A minibinder against a putative NUDIX hydrolase

We begin with a helical minibinder of 71 residues, set against a putative NUDIX family hydrolase from Alphaproteobacteria. The structures and binding effects, however plausible, are all computed predictions rather than measurements.

The target: MRLQGPNLRMKPEGDDRERLVCGDCGFVVYENPKVIVGAVCTWEDRYLLCRRAIEPRVGFWTMPVGYMELHETTEQGALREVWEEAGVRAEIDALLAIYSIPEISQVHMIYRARMLTPDFAAGPESLEVMLVPWEEIPWEDLAYPNVRWSLEYEREMRGQSGFAPRGRPL

The starting design: MKKFDKKEKEFLEILGYVIAEPEDLTDERVENLREGFLKQYPDKSDEDFDELIEFAKTDEYEKYIKYINKQ

In silico complex, binder last:
């Protein structure tokens, strides 16, 4: 007997929607939105940006972000991405924003973090890393709208604490 | 070049999360994107979505993204 894995789209008993189901053993695959974690990191009045080395949007700028991994908190994942992409050590001081992006079935959790030193080093997924003042942010070359939103929110919320996370602008 | 409204421009920017080139827009991905687009923008139609997807396949897409980022 050759096992084929989950290949049937059907409504499991007791469920209200179709799922991918294994026809051999009845295993049900539940698909969930992907969680993206990252941070707007600052040193004094400067912002940490990474220039993407990988598709999509090679050569565009972003804050450090990536997929949350199993067995970590969202804060741990955000700091891991900051280290992997930029070689930066930072401390989180707020959950800056949560973006629900149903078009691509993703939830983005973006933290505000303060760098412990101004040191950085590009990781393998970054063509370069920079610390720039607000006036030098390359707005036209930001990779995604959530980068623009998050930088603007950090600027707006600077010095504030205890706020509810910001959301996708209307 | 057709002028797109604020919601349509935002969708074109968000596509950059999932596509690097027109071949990334497989039939399966397009149908998943359609479902999410219409849910996010209930005042938009399938025709609106189709126009955006066809524009995203053109050589002018990345140039347009840079243009709207400067606004």
């Amino acid at each position: 007997m050759r096992l084929q894995g989950p290949n049937l789209r059907m409504k499991p008993e007791g469920d209200d929607r179709e799922r991918l189901v294994c026809g051999d053993c009845g295993f049900v695959v539940y698909e969930n939105p992907k969680v993206i974690v990252g941070a707007v990191c600052t040193w004094e009045d400067r912002y940490l940006l990474c220039r993407r080395a990988i598709e999509p949007r090679v050569g565009f700028w972003t804050m450090p972000v990536g997929y949350m991994e199993l067995h970590e908190t969202t804060e741990q994942g955000a700091l891991r991405e900051v280290w992997e992409e930029a070689g930066v050590r930072a401390e989180i001081d707020a959950l800056l924003a949560i973006y629900s992006i149903p078009e691509i079935s993703q939830v983005h959790m973006i933290y505000r973090a303060r760098m412990l030193t101004p040191d950085f080093a590009a990781g393998p997924e970054s063509l370069e890393v920079m610390l720039v003042p607000w006036e030098e942010i390359p707005w036209e070359d930001l990779a995604y709208p959530n980068v623009r939103w998050s930088l603007e929110y950090e600027r707006e919320m600077r010095g504030q604490s205890g706020f509810a996370p910001r959301g996708r602008p209307l | 070049m057709k002028k797109f409204d604020k919601k349509e421009k935002e969708f074109l920017e968000i596509l950059g999360y999932v596509i690097a080139e027109p071949e990334d827009l497989t039939d399966e991905r397009v149908e998943n994107l359609r479902e999410g687009f219409l849910k996010q923008y209930p005042d938009k139609s399938d025709e609106d979505f189709d126009e955006l997807i066809e524009f995203a396949k053109t050589d002018e897409y990345e140039k347009y993204i840079k243009y709207i980022n400067k606004q």

The binder lays its first helix across the target, with Glu10, Ile14, Tyr17 and Val18 facing a patch that includes the target's Ile101, Ile104, Tyr144, Pro145 and Trp149. Its Gln40 and Tyr41 meet the target's Glu103 and Arg168, while its fourth helix and tail lie near the target's Arg57, Phe60 and Asp141. Each step makes replacements in the best binder so far, which we call the parent.

1. When Ile19Gln and Lys66Asn are applied, contact with the target should weaken sharply. In the parent, Ile19 only grazes the target's Pro56, while Lys66, in the tail, rests on the target's Phe60 and forms a salt bridge with Asp141. Asparagine is shorter and uncharged, so it cannot keep that bridge. But the variant has no reliable placement, and we cannot separate the two replacements.

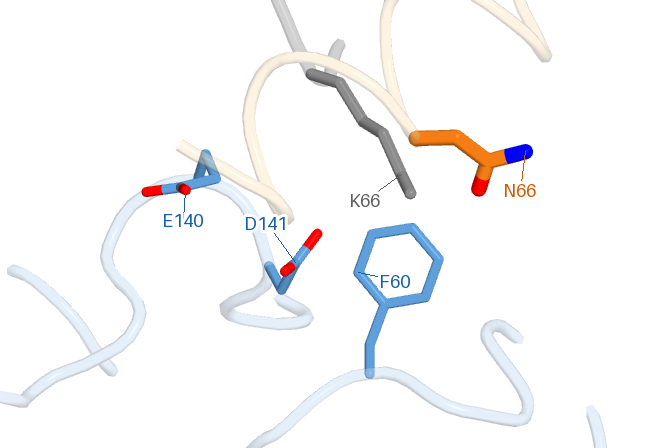
Lys66Asn, laid onto the parent's pose near the target's Phe60, Glu140 and Asp141, with the old side chain gray, the new one orange and target residues blue. Throughout, dashed lines are the polar contacts of just the one model drawn; some don't hold up in repeat predictions, and the text doesn't count them.

2. Introducing Tyr41Asn and Lys66Tyr lowers the predicted affinity. Tyr41, in the loop after the second helix, hydrogen-bonds to the target's Glu103 and Arg168. Asparagine can also form hydrogen bonds, but may lack the reach, and tyrosine at 66 gives up the charge that pairs with the target's Asp141. With no dependable pose, either explanation remains a guess.

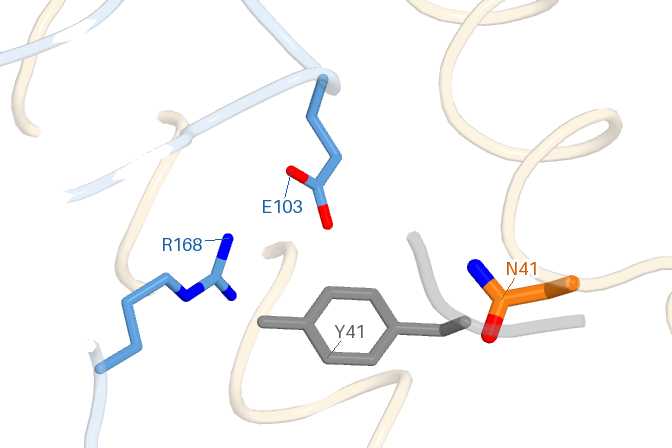
Tyr41Asn beside the target's Glu103 and Arg168.

3. When Gly36Tyr and Glu62Ile enter the parent, modelled binding declines steeply. Both sit at the fringe of the interface, Gly36 of the second helix near the target's Pro102 and Glu103, and Glu62 of the fourth near its Phe60. A ring may not fit where glycine sat, but the variant's placement is uncertain, and such faint original contacts explain little.

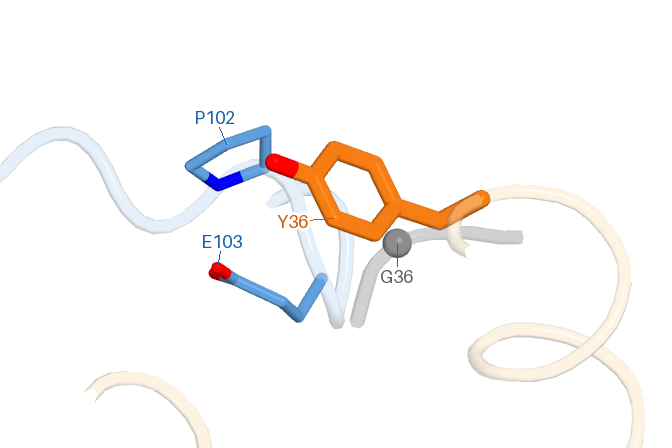
Gly36Tyr beside the target's Pro102 and Glu103.

4. Following Tyr17Arg and Lys70Arg, the complex shows badly impaired binding in the prediction. Tyr17, on the first helix, nestles among the target's Ile104, His108 and Tyr144 and hydrogen-bonds to Asn146. Arginine would bring a charge into this largely nonpolar site, whereas the tail replacement keeps a positive charge beside the target's Glu140. Position 17 is the likelier cause, though no trustworthy pose confirms it. The starting design remains the parent.

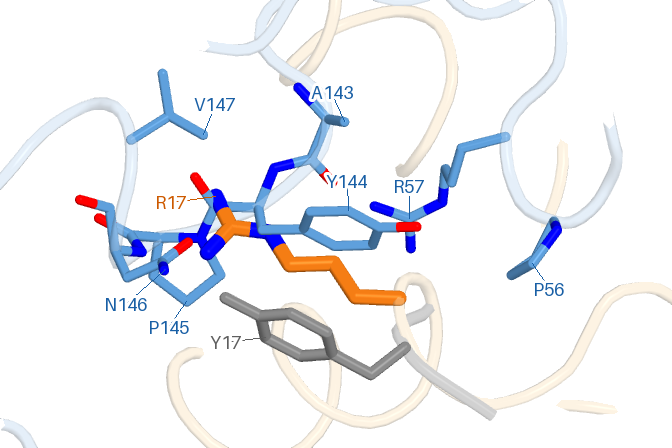
Tyr17Arg, laid onto the parent's pose near the target's Pro56, Arg57, Tyr144 and Asn146.

5. With Glu10Leu, the binder likely ranks above the parent. Glu10, on the first helix, lies against the target's Trp149 and forms a salt bridge with Arg168, but also sits close to the negative Glu103. Leucine keeps Trp149 and adds the target's Pro145. Better nonpolar packing and relief from repulsion appear to outweigh both the lost bridge and a lost contact between the binder's Gln40 and the target's Arg168. We carry Leu10 forward.

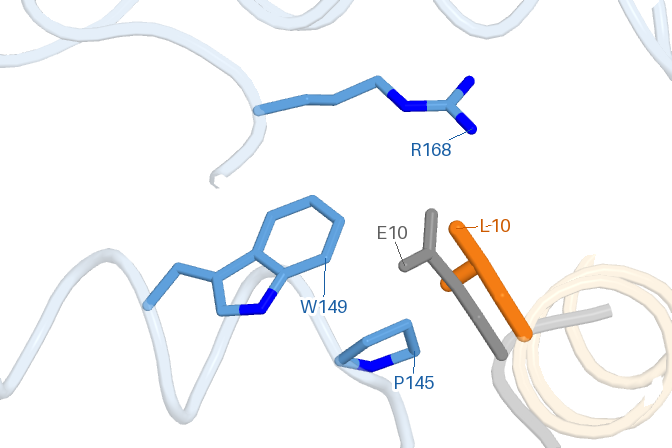
Glu10Leu beside the target's Pro145, Trp149 and Arg168.

6. When Tyr17Met and Ile65Asn are applied, the predicted interaction strengthens. Methionine keeps the target's Ile101, Ile104 and Tyr144 but gives up His108, Pro145 and the hydrogen bond to Asn146, so that bond seems dispensable. On the fourth helix, Ile65 merely leans on the target's Arg57, while Asn65 hydrogen-bonds to it, partly through backbone.

Nearby, the binder's Tyr61 loses its own bond to that arginine, and its Glu62 and Lys66 leave the target's Phe60, with Lys66 gaining a salt bridge to the target's Glu55. The binder's Leu10 also reaches the target's Leu170. Either replacement could account for the gain, and both join the parent.

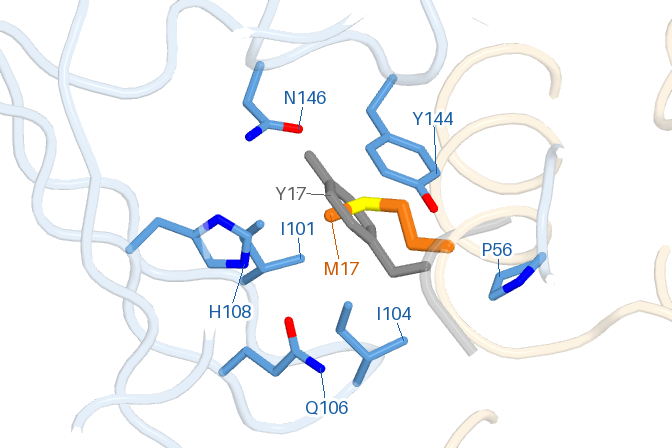
Tyr17Met among the target's Ile101, Ile104, His108, Tyr144 and Asn146.

7. Introducing Leu10Arg and Glu28Phe greatly reduces the computed affinity. Arginine abandons leucine's packing on the target's Pro145, Trp149 and Leu170. It finds a hydrogen bond to the backbone of Pro169, but brings its positive charge close to Arg168. On the second helix, Phe28 trades a salt bridge with the target's Arg9 for contact with the target's Leu20, and the whole binder shifts. Both trades look unfavorable, so we cannot blame just one.

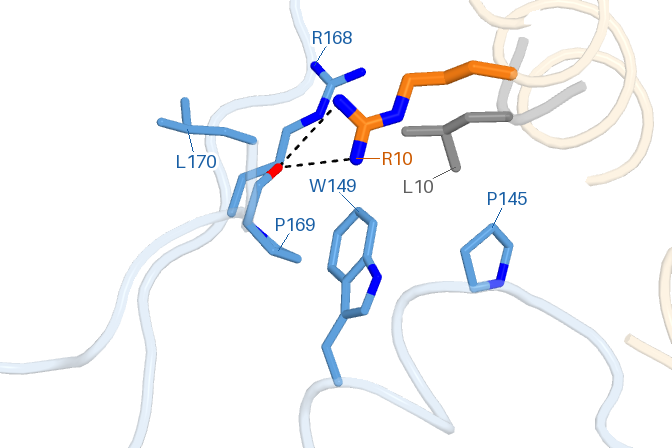
Leu10Arg near the target's Pro145, Trp149, Arg168, Pro169 and Leu170.

8. When Gly16Thr and Phe37His enter the parent, predicted binding improves. Gly16, on the first helix, hardly reaches the target, whereas threonine settles against the target's Arg57 and Tyr144, plausibly filling a small gap. Position 37, on the second helix, only brushes the target's Glu103 with either ring. Elsewhere, the binder's Met17 gains the target's Pro145 and its Leu33 gains Glu103, while its Gln40 exchanges packing on Glu103 and Arg168 for a hydrogen bond to Glu103. Threonine makes the more visible difference, but it is not tested alone. We keep both.

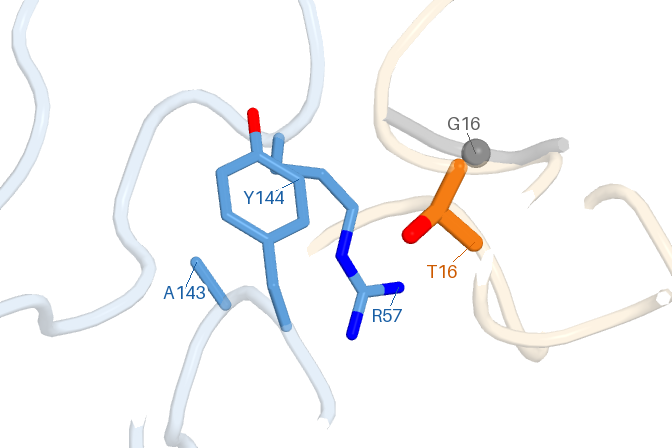
Gly16Thr beside the target's Arg57, Ala143 and Tyr144.

9. Following Val18Thr, the modelled complex shows impaired binding. Both side chains touch the target's Ile104 from the first helix, and they have nearly the same shape, but threonine swaps a methyl group for a hydroxyl. That polar group probably suits an isoleucine neighbor poorly. The binder's Ile14 also loses the target's Ile104, and its Tyr67 loses Asp141. Val18 stays.

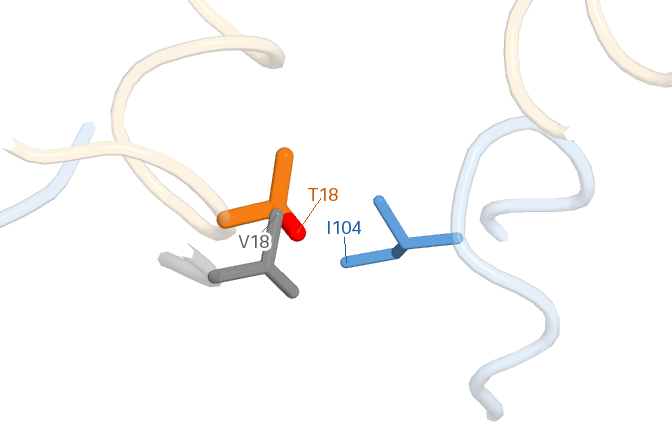
Val18Thr against the target's Ile104.

10. With Thr16Leu and Ala20Leu, the binder is expected to rank far below the parent. Thr16 fits against the target's Arg57 and Tyr144, and Ala20, just past the first helix, against its Glu55 and Pro56. Enlarging both small residues may crowd this stretch of the interface, although we have no credible pose in which to see a clash.

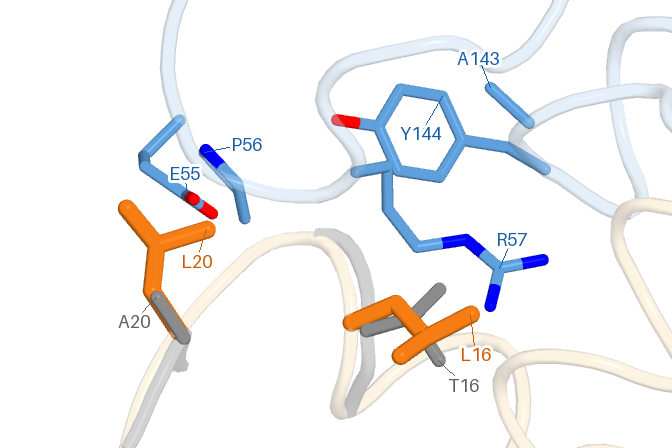
Thr16Leu and Ala20Leu, laid onto the parent's pose near the target's Glu55, Pro56, Arg57 and Tyr144.

11. When Glu28Met and Tyr67Asp are applied, the interaction should become much weaker. Glu28 pairs with the target's Arg9, and Tyr67, in the tail, lies over the target's Gly59, Phe60 and Asp141. Neither new residue keeps a stable contact: methionine has no charge to offer, and aspartate has no ring and may be repelled by Asp141. The binder's Leu10, Thr16 and Ala20 lose contacts too, which suggests that these outlying positions help seat the first helix.

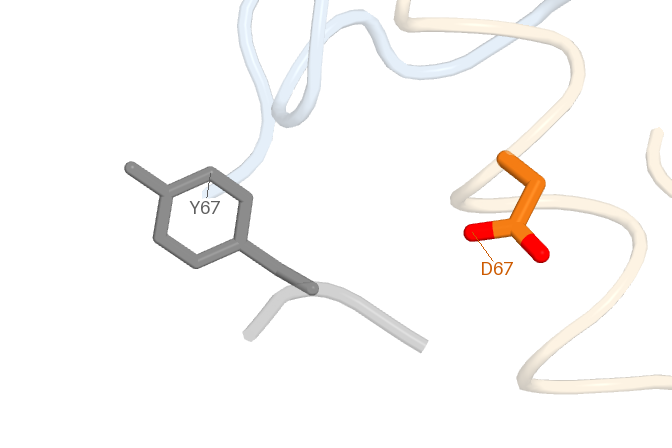
Tyr67Asp, with the parent laid onto the new pose and no target residue close enough to be drawn.

12. Introducing Ile14Trp sharply decreases the predicted affinity. Ile14, in the middle of the first helix, meets the target's Ile101, Glu103 and Ile104. Tryptophan keeps these and adds Pro145, Asn146 and Trp149, and the binder's Met17 and Tyr41 pick up contacts as well. Yet the binder's Leu10, Met17 and Leu33 lose the target's Leu170, Pro145 and Glu103, respectively. The large ring may wedge its neighbors out of place, so touching more of the target need not mean fitting it better.

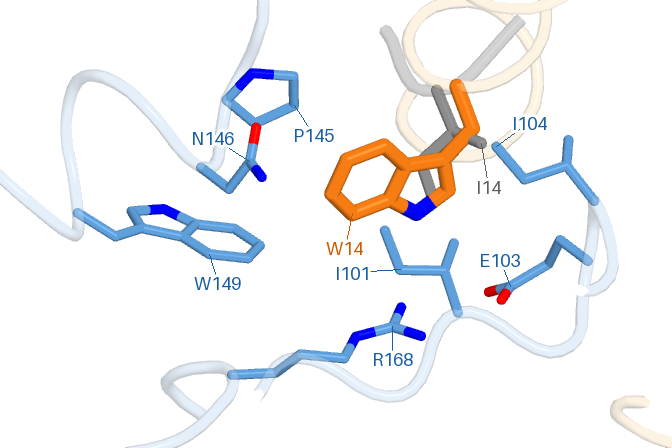
Ile14Trp among the target's Ile101, Glu103, Ile104, Pro145, Asn146 and Trp149.

13. When Thr16Glu and His37Arg enter the parent, computed binding falls steeply. On paper the charges look complementary, with position 16 beside the target's Arg57 and position 37 near its Glu103. But no convincing pose emerges. Glutamate, like leucine earlier, may be too long for the space threonine fills, although each comes with a second replacement that could be responsible.

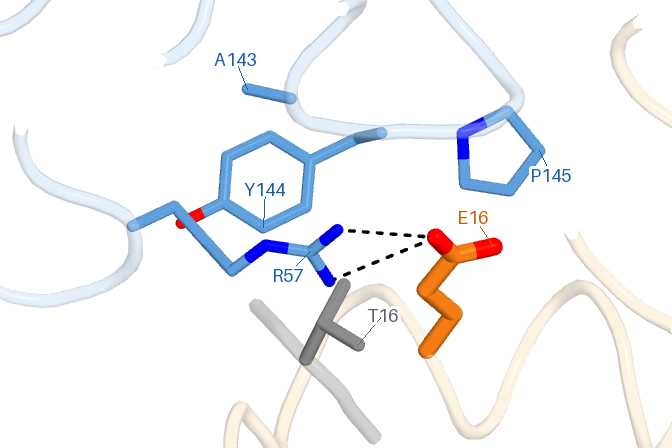
Thr16Glu near the target's Arg57, Ala143, Tyr144 and Pro145.

14. Following Asn65Gln and Lys66Arg, the complex is predicted to bind far less well. Both replacements preserve the chemistry while changing its reach. Gln65 only skims the target's Arg57, losing asparagine's hydrogen bonds, and Arg66 holds no lasting contact where lysine paired with the target's Glu55. The binder's Leu10, Ile14 and Thr16 also lose packing. Precise geometry seems to matter here as much as polarity or charge.

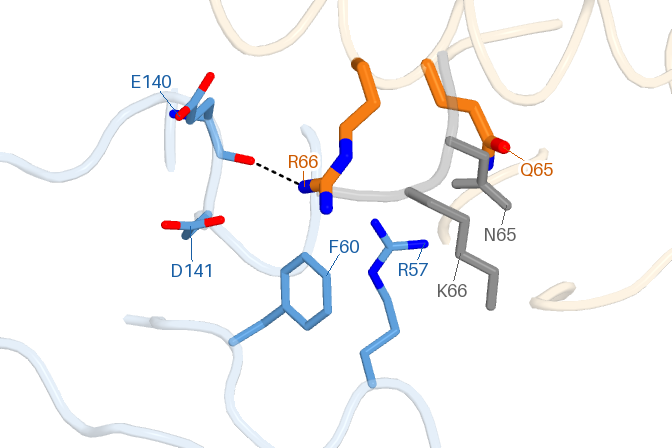
Asn65Gln and Lys66Arg, with the parent laid onto the new pose, near the target's Arg57, Phe60, Glu140 and Asp141.

15. With Leu10Met and Glu13Lys, the binder likely ranks far below the parent. Methionine keeps the target's Trp149 but exchanges Pro145 and Leu170 for Arg168 and Pro169. Lys13 touches the target's Pro145 just as glutamate does, though with the opposite charge. The binder's Ile14 and Val18 both lose the target's Ile104, and its Thr16 loses Arg57. The first helix appears less well seated, whether through the change of shape at 10 or of charge at 13.

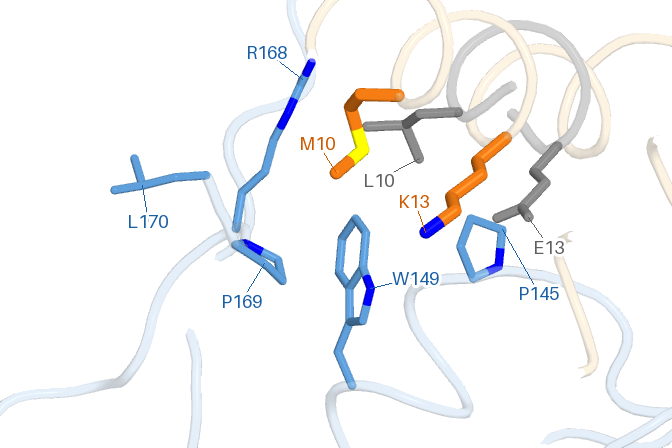
Leu10Met and Glu13Lys near the target's Pro145, Trp149, Arg168, Pro169 and Leu170.

The best design is therefore the one from step 8, carrying Glu10Leu, Gly16Thr, Tyr17Met, Phe37His and Ile65Asn. It is predicted to bind far better than the starting design, and its interface is modelled with confidence.

The final design: MKKFDKKEKLFLEILTMVIAEPEDLTDERVENLREGHLKQYPDKSDEDFDELIEFAKTDEYEKYNKYINKQ

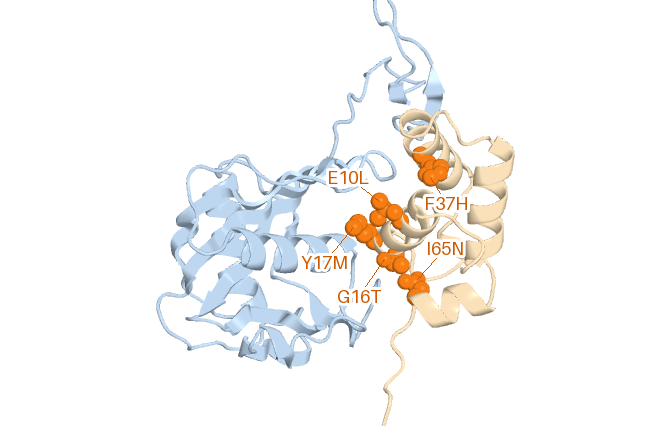
The final complex, with the target pale blue, the binder pale orange and the side chains that differ from the start as orange spheres.

So what does this target want? The predictions favor a first helix with nonpolar side chains of moderate size: Leu10 against the target's Pro145, Trp149 and Leu170, and Ile14, Met17 and Val18 gathered around the target's Ile104. Beside them, small residues, Thr16 and Ala20, appear to suit the target's stretch from Glu55 to Arg57.

Around that core, the favored binder offers well-placed polar partners: Asn65 for the target's Arg57, Lys66 for its Glu55, Glu28 for its Arg9, and Gln40 and Tyr41 for its Arg168. The ring of the binder's Tyr67 covers the target's Gly59 and Phe60.

The clearest warnings, from single replacements, are against a bulky ring at binder position 14, a hydroxyl at 18 and a negative charge at 10. Paired replacements argue more tentatively against arginine at 10 or 17, longer side chains at 16, 20 or 65, and giving up Glu28, Tyr41, Lys66 or Tyr67.